Binder variants against a nucleotidase from Actinomycetota

The surface this binder covers on its target, a nucleotidase from Actinomycetota, consists of an exposed strand edge with helices and loops on either side.

Target sequence: MKIGLDLDGVLCDLGPGVSARIAERFGLATHPATWRSYDLRRLDLGLPEDRFGAFLDEIFADSDLYGEAPVTCGAVSGVAQLRAAGHTVVGITARHAHLADVTTRWLAARGLALDSVHHTQVGTKAQVAAALGVEATVEDNPSEAELLAEVCRSYLLDHPYNRDVVLRRARRIHSWDELVGRLCQLRLFA

Starting binder, 66 residues: GQKEFDRFLRLIFDQVIRDERAAGFTVLSISARRLADGVTLTFLAFDRRGKVVEKRFFFPFNYKFQ

This is the structural model for those sequences.
């Protein structure tokens, strides 16, 4: 089948890079495991809202944040197993398109072989997934996962920051290994 | 180097968004492929009727921006 993967929170762990930059700019130690909202602006960090918002805009436009990031646990082996089972695997990311080169280089350096990467505009992920004929998606954003569930099978990869969200149509998975088990089950006899 | 290339990507991305909007298309997504002498952008867009089309443009590194 054709599988659409988000990058950040699914293949790429931005937590350490964001945490380090918060400490550098604001002198505040915070660990990603304590974050309880997907929207970082809603974290209760005691920081001035407008300064923190501008800071987030700055760091998420910075290629170094992405180029230095570690992989999500289990993602390298998981992508390899999906491809070995005969799936087509595409990236569907909200990263700005000017980050396309660092994204391609990062995927190559980490051994994450995707068939293509699509940088979406604001709010267009479900339309892009439908246009590409994607049959299943993996997200870490609960709102996007529910919108994607209207057009295909939609999984939400469990993280502390999305754990309290009750899903309607999207399906929660707790690891890459669980995801591989669900998506490769139909291929057991091939 | 890398920062100059990223700025080039931003400029050609913004150029495509503006040109497609002026022509009545709405860009949904962009893919970029770096070549020795430029970048090819492949993108999905809605046309005026709401049908999805795929388009490709090549931007040489010496492209003259308007």
């Amino acid at each position: 089948m054709k599988i659409g993967l988000d990058l950040d929170g699914v293949l790429c762990d931005l937590g350490p890079g964001v945490s380090a930059r918060i400490a550098e700019r604001f002198g505040l130690a915070t660990h990603p495991a304590t974050w309880r909202s997907y929207d970082l602006r809603r974290l209760d960090l005691g920081l001035p809202e407008d300064r923190f918002g501008a800071f987030l805009d700055e760091i998420f436009a910075d290629s170094d944040l992405y180029g230095e990031a570690p992989v999500t646990c289990g993602a390298v082996s998981g992508v390899a197993q999906l491809r070995a089972a005969g799936h087509t695997v595409v990236g569907i990311t909200a990263r700005h398109a000017h980050l396309a080169d660092v994204t391609t280089r990062w995927l190559a350096a980490r051994g994450l072989a995707l068939d293509s990467v699509h940088h979406t505009q604001v709010g267009t992920k479900a339309q892009v997934a439908a246009a590409l004929g994607v049959e299943a998606t993996v997200e870490d954003n609960p709102s996007e996962a529910e919108l994607l569930a209207e057009v295909c099978r939609s999984y939400l990869l469990d993280h502390p920051y999305n754990r309290d969200v009750v899903l309607r149509r999207a399906r929660r998975i707790h690891s890459w290994d669980e995801l591989v088990g669900r998506l490769c089950q139909l291929r057991l006899f091939a | 180097g890398q920062k100059e290339f990223d700025r080039f990507l931003r400029l050609i991305f913004d150029q495509v968004i503006r040109d497609e909007r002026a022509a009545g298309f709405t860009v949904l997504s962009i893919s970029a492929r770096r070549l020795a002498d430029g970048v090819t952008l492949t993108f999905l867009a809605f046309d005026r009727r709401g049908k999805v089309v795929e388009k490709r443009f090549f931007f040489p590194f010496n492209y003259k921006f308007q």

The binder's first strand pairs with that edge, its L28 and I30 making backbone hydrogen bonds with target Q121 and H119. Its first helix lies by target S63, A97, H98 and D101, while its second and third strands meet target Q127, A131 and L132. None of these binders has been made or tested, and both structures and outcomes are computed.

Trial 1 changes V to T at position 27 and S to F at position 29, on the binder's first strand. Our model estimates that the pair greatly diminishes binding. Binder V27 only grazes target Q121, whereas S29 sits against target T120 and V128. The variant cannot be placed reliably; I suspect the ring has no room, though the substitutions are not separated.

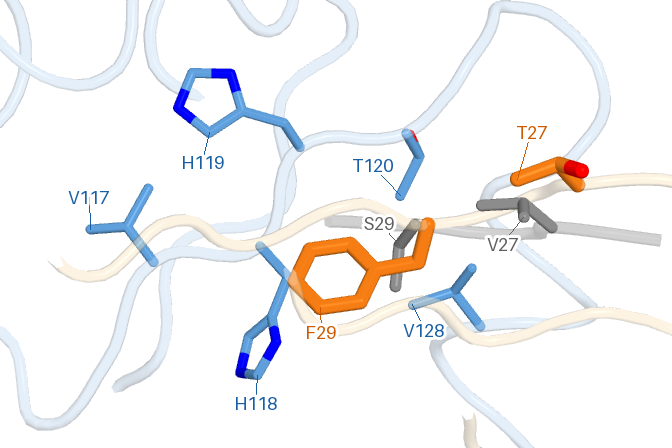
Binder V to T at position 27 and S to F at position 29, with old side chains gray, new ones orange, and target V117 to T120 and V128 blue. Here and below, any dashes link polar atoms that lie close in one sampled model; the text goes by what most predictions agree on, which may be fewer bonds.

With D to T at position 6 in trial 2, the binder's predicted hold loosens. On the first helix, binder D6 hydrogen bonds to target S63. Threonine rests against target H98 instead, and the hydrogen bonds from binder Q2 to target D101 and binder R10 to target H98 disappear.

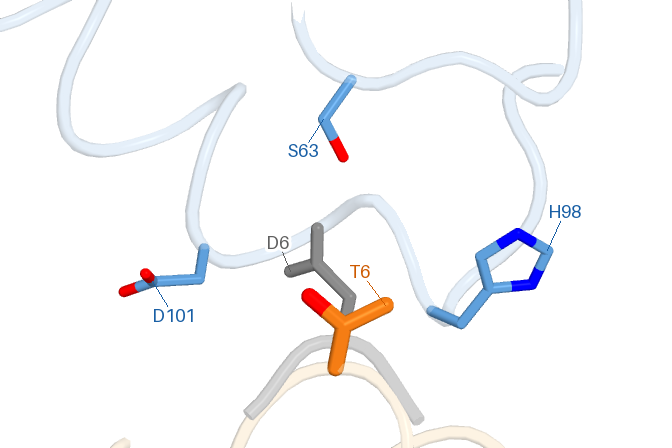
D to T at binder position 6, with target S63, H98 and D101.

In trial 3, F to K at position 46, on the second strand, is predicted to improve binding. The phenylalanine lies against target Q127, while lysine hydrogen bonds to it. A flexible chain may fit beside that polar amide more comfortably than a rigid ring. K46 is carried forward.

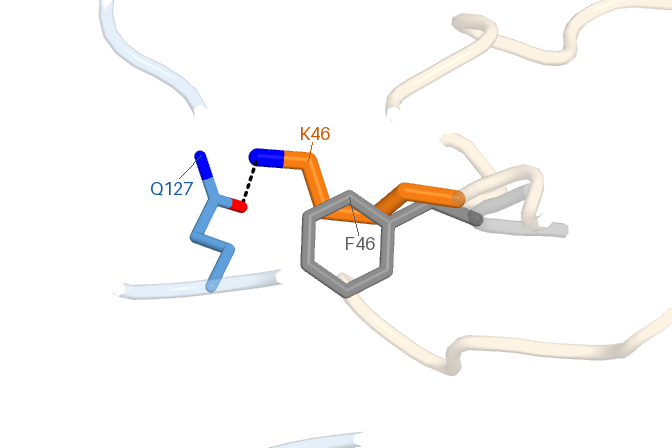
F to K at binder position 46, beside target Q127.

What D to Q at position 6 does in trial 4 is sharply reduce predicted binding. Glutamine only brushes target S63 and H98, giving up the hydrogen bond to the serine. Binder Q2 and R10 again lose their bonds to target D101 and H98, and binder R34 loses its salt bridge to D101. The aspartate seems to help seat this whole region.

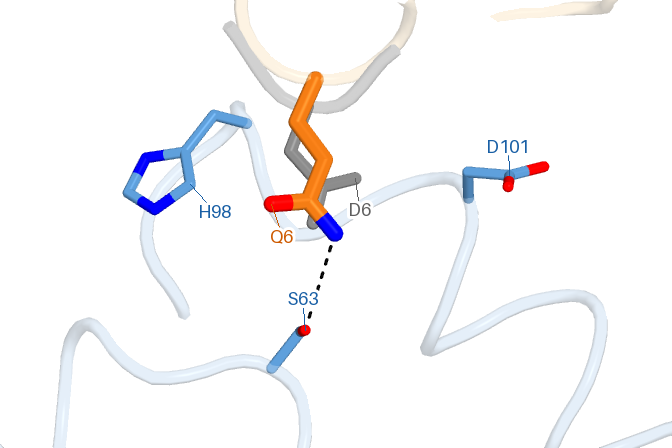
D to Q at binder position 6, with target S63, H98 and D101.

The change in trial 5 is S to N at position 29, and the modelled hold is much looser. Asparagine keeps the serine's contacts with target T120 and V128 and adds packing and a hydrogen bond with target H118. Those contacts do not explain the loss, although a larger side chain might strain the strand pairing.

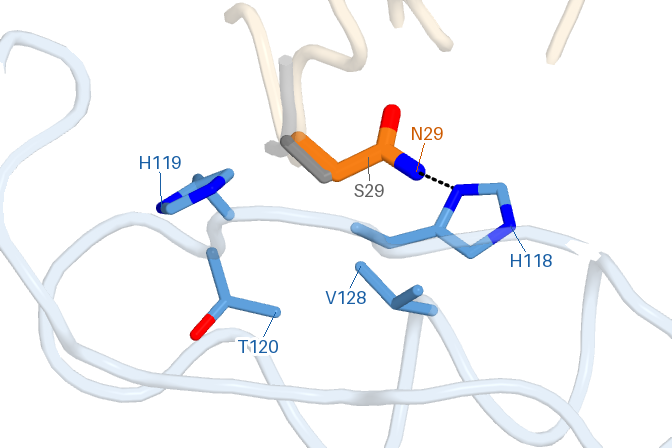
S to N at binder position 29, among target H118, H119, T120 and V128.

In trial 6, the computed outcome of S to L at position 29 with I to H at position 30 is a large loss of binding. The original residues lie in the paired strand, binder S29 against target T120 and V128 and binder I30 bonded to the backbone of target H119. No dependable arrangement emerges for the variant, and either substitution could contribute.

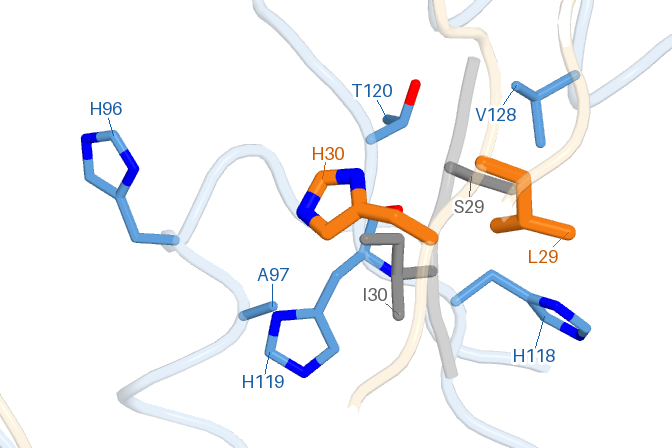
S to L at binder position 29 and I to H at position 30, with target A97, H118, H119, T120 and V128.

For trial 7, our model estimates that V to N at position 27 diminishes binding. Asparagine makes fuller contact with target Q121 than valine does, but binder L44 comes away from target L132. A local gain may be costing a more useful hydrophobic contact elsewhere on the sheet.

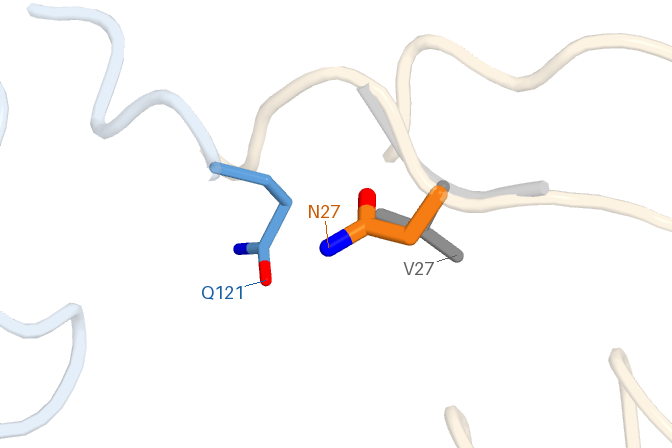
V to N at binder position 27, beside target Q121.

With Q to R at position 2 in trial 8, the predicted hold loosens. In the best design so far, this first-helix glutamine hydrogen bonds to target D101 and R105. Arginine finds no stable partner, and binder D6 ends up near the similarly charged D101. An amide can both donate and accept hydrogen bonds, which may suit this mixed-charge patch better.

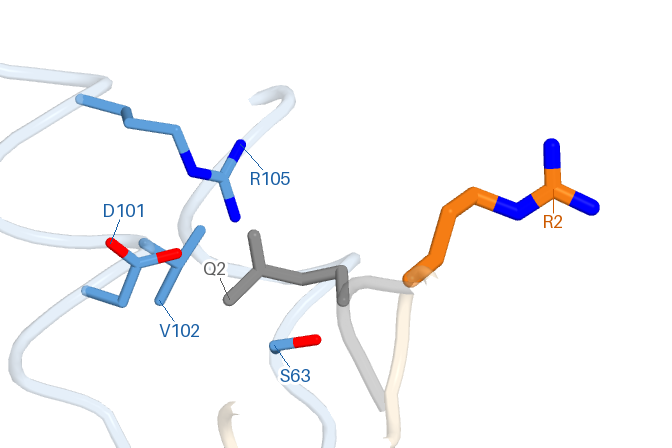
Q to R at binder position 2, with target S63, D101, V102 and R105.

Trial 9 combines L to E at position 9 with I to V at position 30, and is expected to impair binding severely. The glutamate keeps leucine's contact with target H98 and hydrogen bonds to the backbone of target D101. Valine preserves the pairing with target H119 and reaches target A97. The contacts show no obvious fault, but a partly buried carboxylate near D101 could be costly.

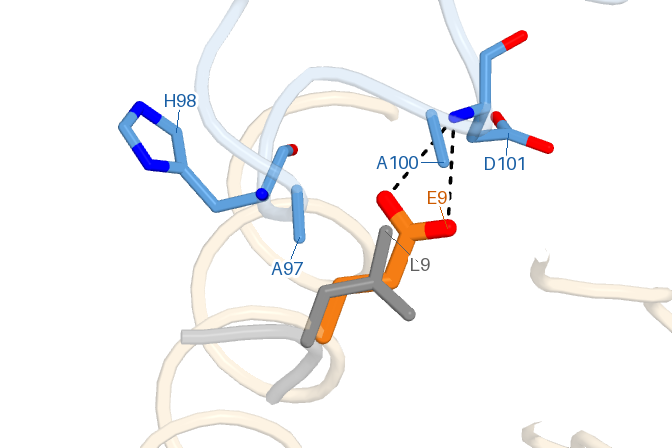
L to E at binder position 9, with target A97, H98, A100 and D101.

What R to A at position 10 does in trial 10 is boost predicted binding. The arginine lies along target H98 and hydrogen bonds to it, whereas alanine hardly reaches target A97 or H98. Binder L9 now meets target D101, so perhaps the helix settles better without the long side chain, even though binder D6 also approaches that like charge. A10 joins K46 in the best design so far.

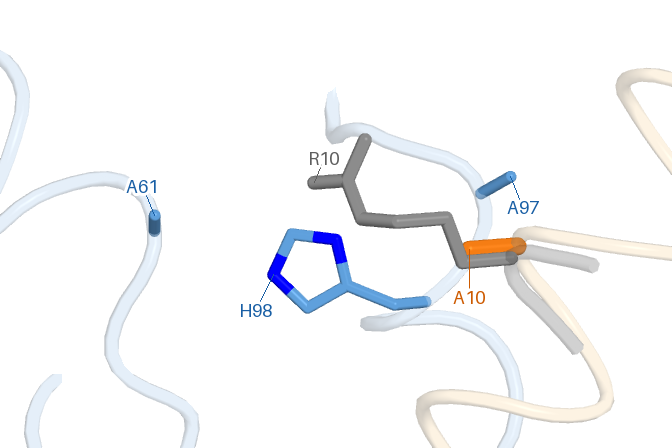
R to A at binder position 10, with target A61, A97 and H98.

The changes in trial 11 are A to L at position 10 and I to Y at position 17, both on the first helix; the modelled hold is far looser. Leucine, like alanine, only skims target H98. Tyrosine turns isoleucine's marginal contact with target Q121 into packing and a hydrogen bond. Added bulk may be the trouble, but the contacts leave the result unexplained.

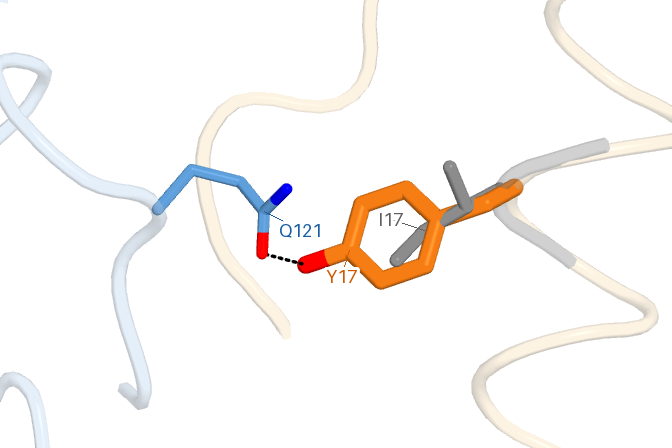
I to Y at binder position 17, beside target Q121.

In trial 12, the predicted outcome of L to H at position 28 with A to V at position 32 is a large loss of binding. Histidine retains leucine's contacts and adds a hydrogen bond to target Q127, while valine meets target A100 more fully than alanine. Among other shifts, binder K3 gains a salt bridge to target D62, but binder L9 leaves target D101 and binder K46 loses its bond to Q127. Histidine may fit the leucine's site poorly, though valine could share the blame.

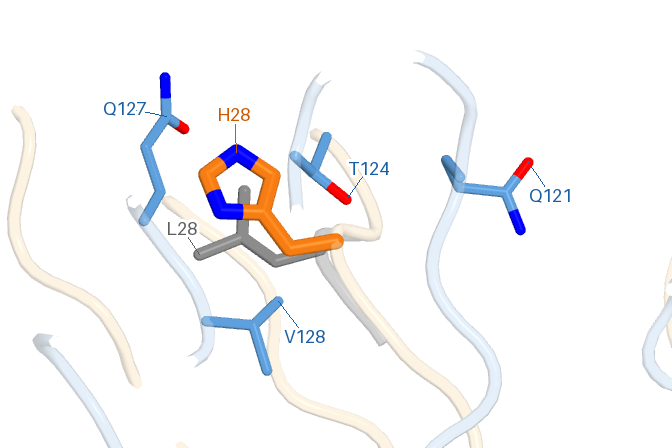
L to H at binder position 28, with target Q121, T124, Q127 and V128.

For trial 13, our model estimates that L to Y at position 9 with I to L at position 30 leaves binding about the same. Tyrosine keeps leucine's packing against target A100 and D101 and adds a hydrogen bond to D101, while binder F5 loses contact with that aspartate and binder D6 moves away from its charge. The backbone pairing at binder position 30 survives. Gains and losses may cancel, and neither substitution is kept.

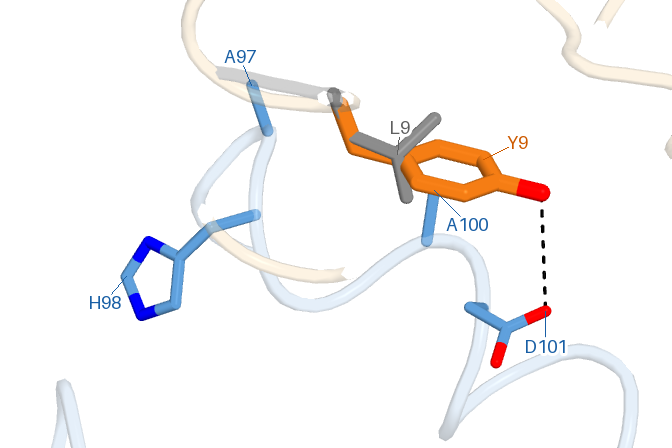
L to Y at binder position 9, with target A97, H98, A100 and D101.

With L to N at position 28 in trial 14, the predicted hold loosens drastically. Besides its backbone bonds to target Q121 and T124, the leucine rests against target T124 and Q127. Asparagine could in principle make the same backbone bonds, yet the variant has no convincing placement, suggesting that the nonpolar side chain helps anchor the strand.

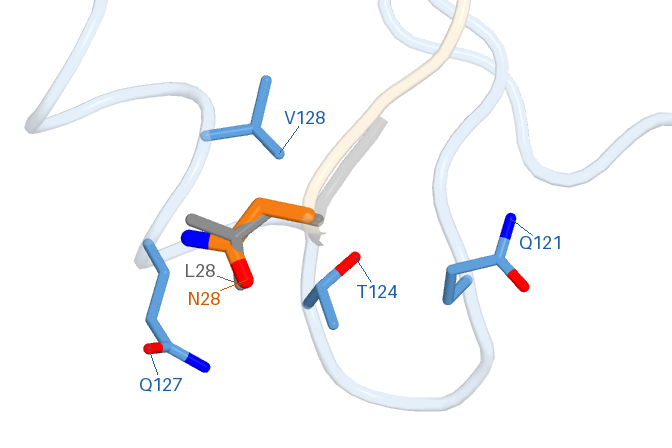
L to N at binder position 28, overlaid on the earlier design's pose, with target Q121, T124, Q127 and V128.

In trial 15, S to L at position 29, now alone, is predicted to impair binding badly. Serine fits against target T120 and V128, but with leucine there is no trustworthy complex to inspect. Together with the asparagine and phenylalanine variants, this points to a size limit regardless of polarity.

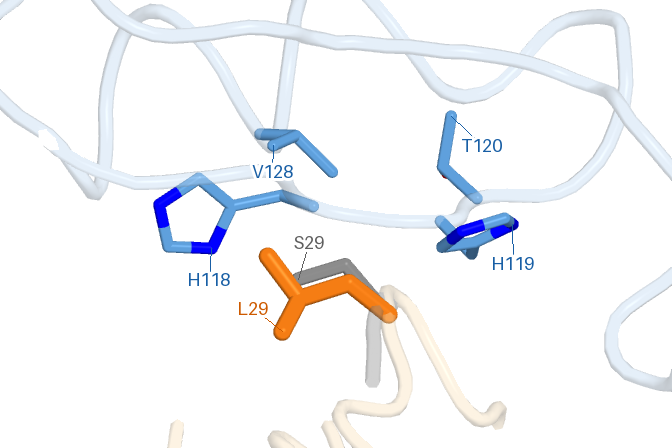
S to L at binder position 29, among target H118, H119, T120 and V128.

What F to I at position 5 and F to S at position 13 do in trial 16 is boost computed binding. Isoleucine keeps the contact with target D101. Binder F13 lies against target A97 and H119, whereas serine scarcely touches A97, which binder I30 now contacts. Binder D6 also draws away from target H98 and the charge of D101. A slimmer helix face may seat better, but neither substitution can be credited alone. Both are carried forward.

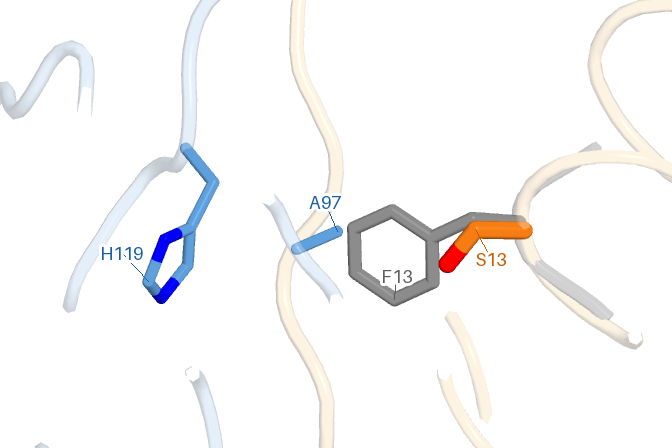
F to S at binder position 13, with target A97 and H119.

The change in trial 17 is K to L at position 46, and the modelled hold is essentially neither tighter nor looser. Leucine gives up the hydrogen bond to target Q127 and makes only glancing contact. The gain in trial 3 may therefore owe more to removing the ring than to adding that bond. K46 stays.

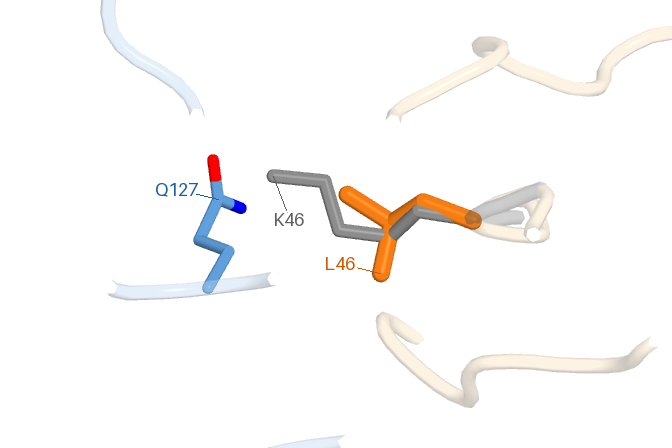
K to L at binder position 46, beside target Q127.

In trial 18, the predicted outcome of I to M at position 5 with D to E at position 6 is no real change in binding. Methionine still meets target D101, and glutamate preserves the hydrogen bond to target S63, which threonine and glutamine do not. Binder Q2 trades its bond to D101 for one to S63, and binder L44 picks up target V128. The carboxylate seems to matter more than chain length. Neither substitution is kept.

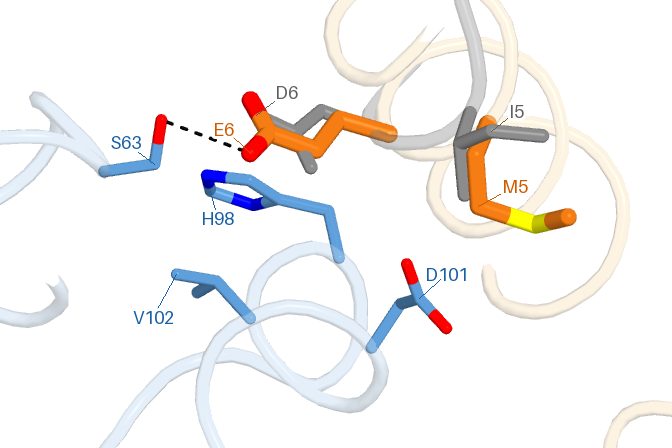
I to M at binder position 5 and D to E at position 6, with target S63, H98, D101 and V102.

The best design overall comes from trial 16. It carries I5, A10, S13 and K46, and is predicted to bind far better than the start.

Final sequence: GQKEIDRFLALISDQVIRDERAAGFTVLSISARRLADGVTLTFLAKDRRGKVVEKRFFFPFNYKFQ

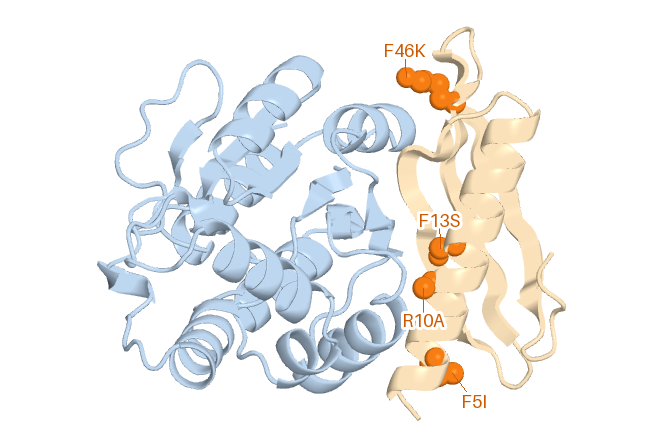
The whole final complex, with the target pale blue, the binder pale orange and side chains that differ from the start as orange spheres.

Against this target, the predictions favor a binder strand paired through positions 28 and 30 with target Q121 and H119, with leucine at 28 and a small serine at 29. Around it, the best design retains binder S31 bonded to target V117 and H118, binder R34 bridged to target D101, and binder L44 and V52 against the nonpolar target L132 and A131, although those four binder positions are never varied. At binder position 46, lysine is favored over phenylalanine, and leucine does about as well as lysine.

On the binder's helix, the predictions favor glutamine at 2, an acidic residue at 6 for target S63, and largely hydrophobic side chains at 5 and 9. Small residues suit position 10 and, at least alongside I5, position 13. The things to avoid are a larger residue at binder position 29, a polar one at 28, asparagine at 27, arginine at 2, loss of the acid at 6 and probably an acid at 9. An extra hydrogen bond alone is a poor guide here, since several variants gain one and are still predicted to bind much more weakly.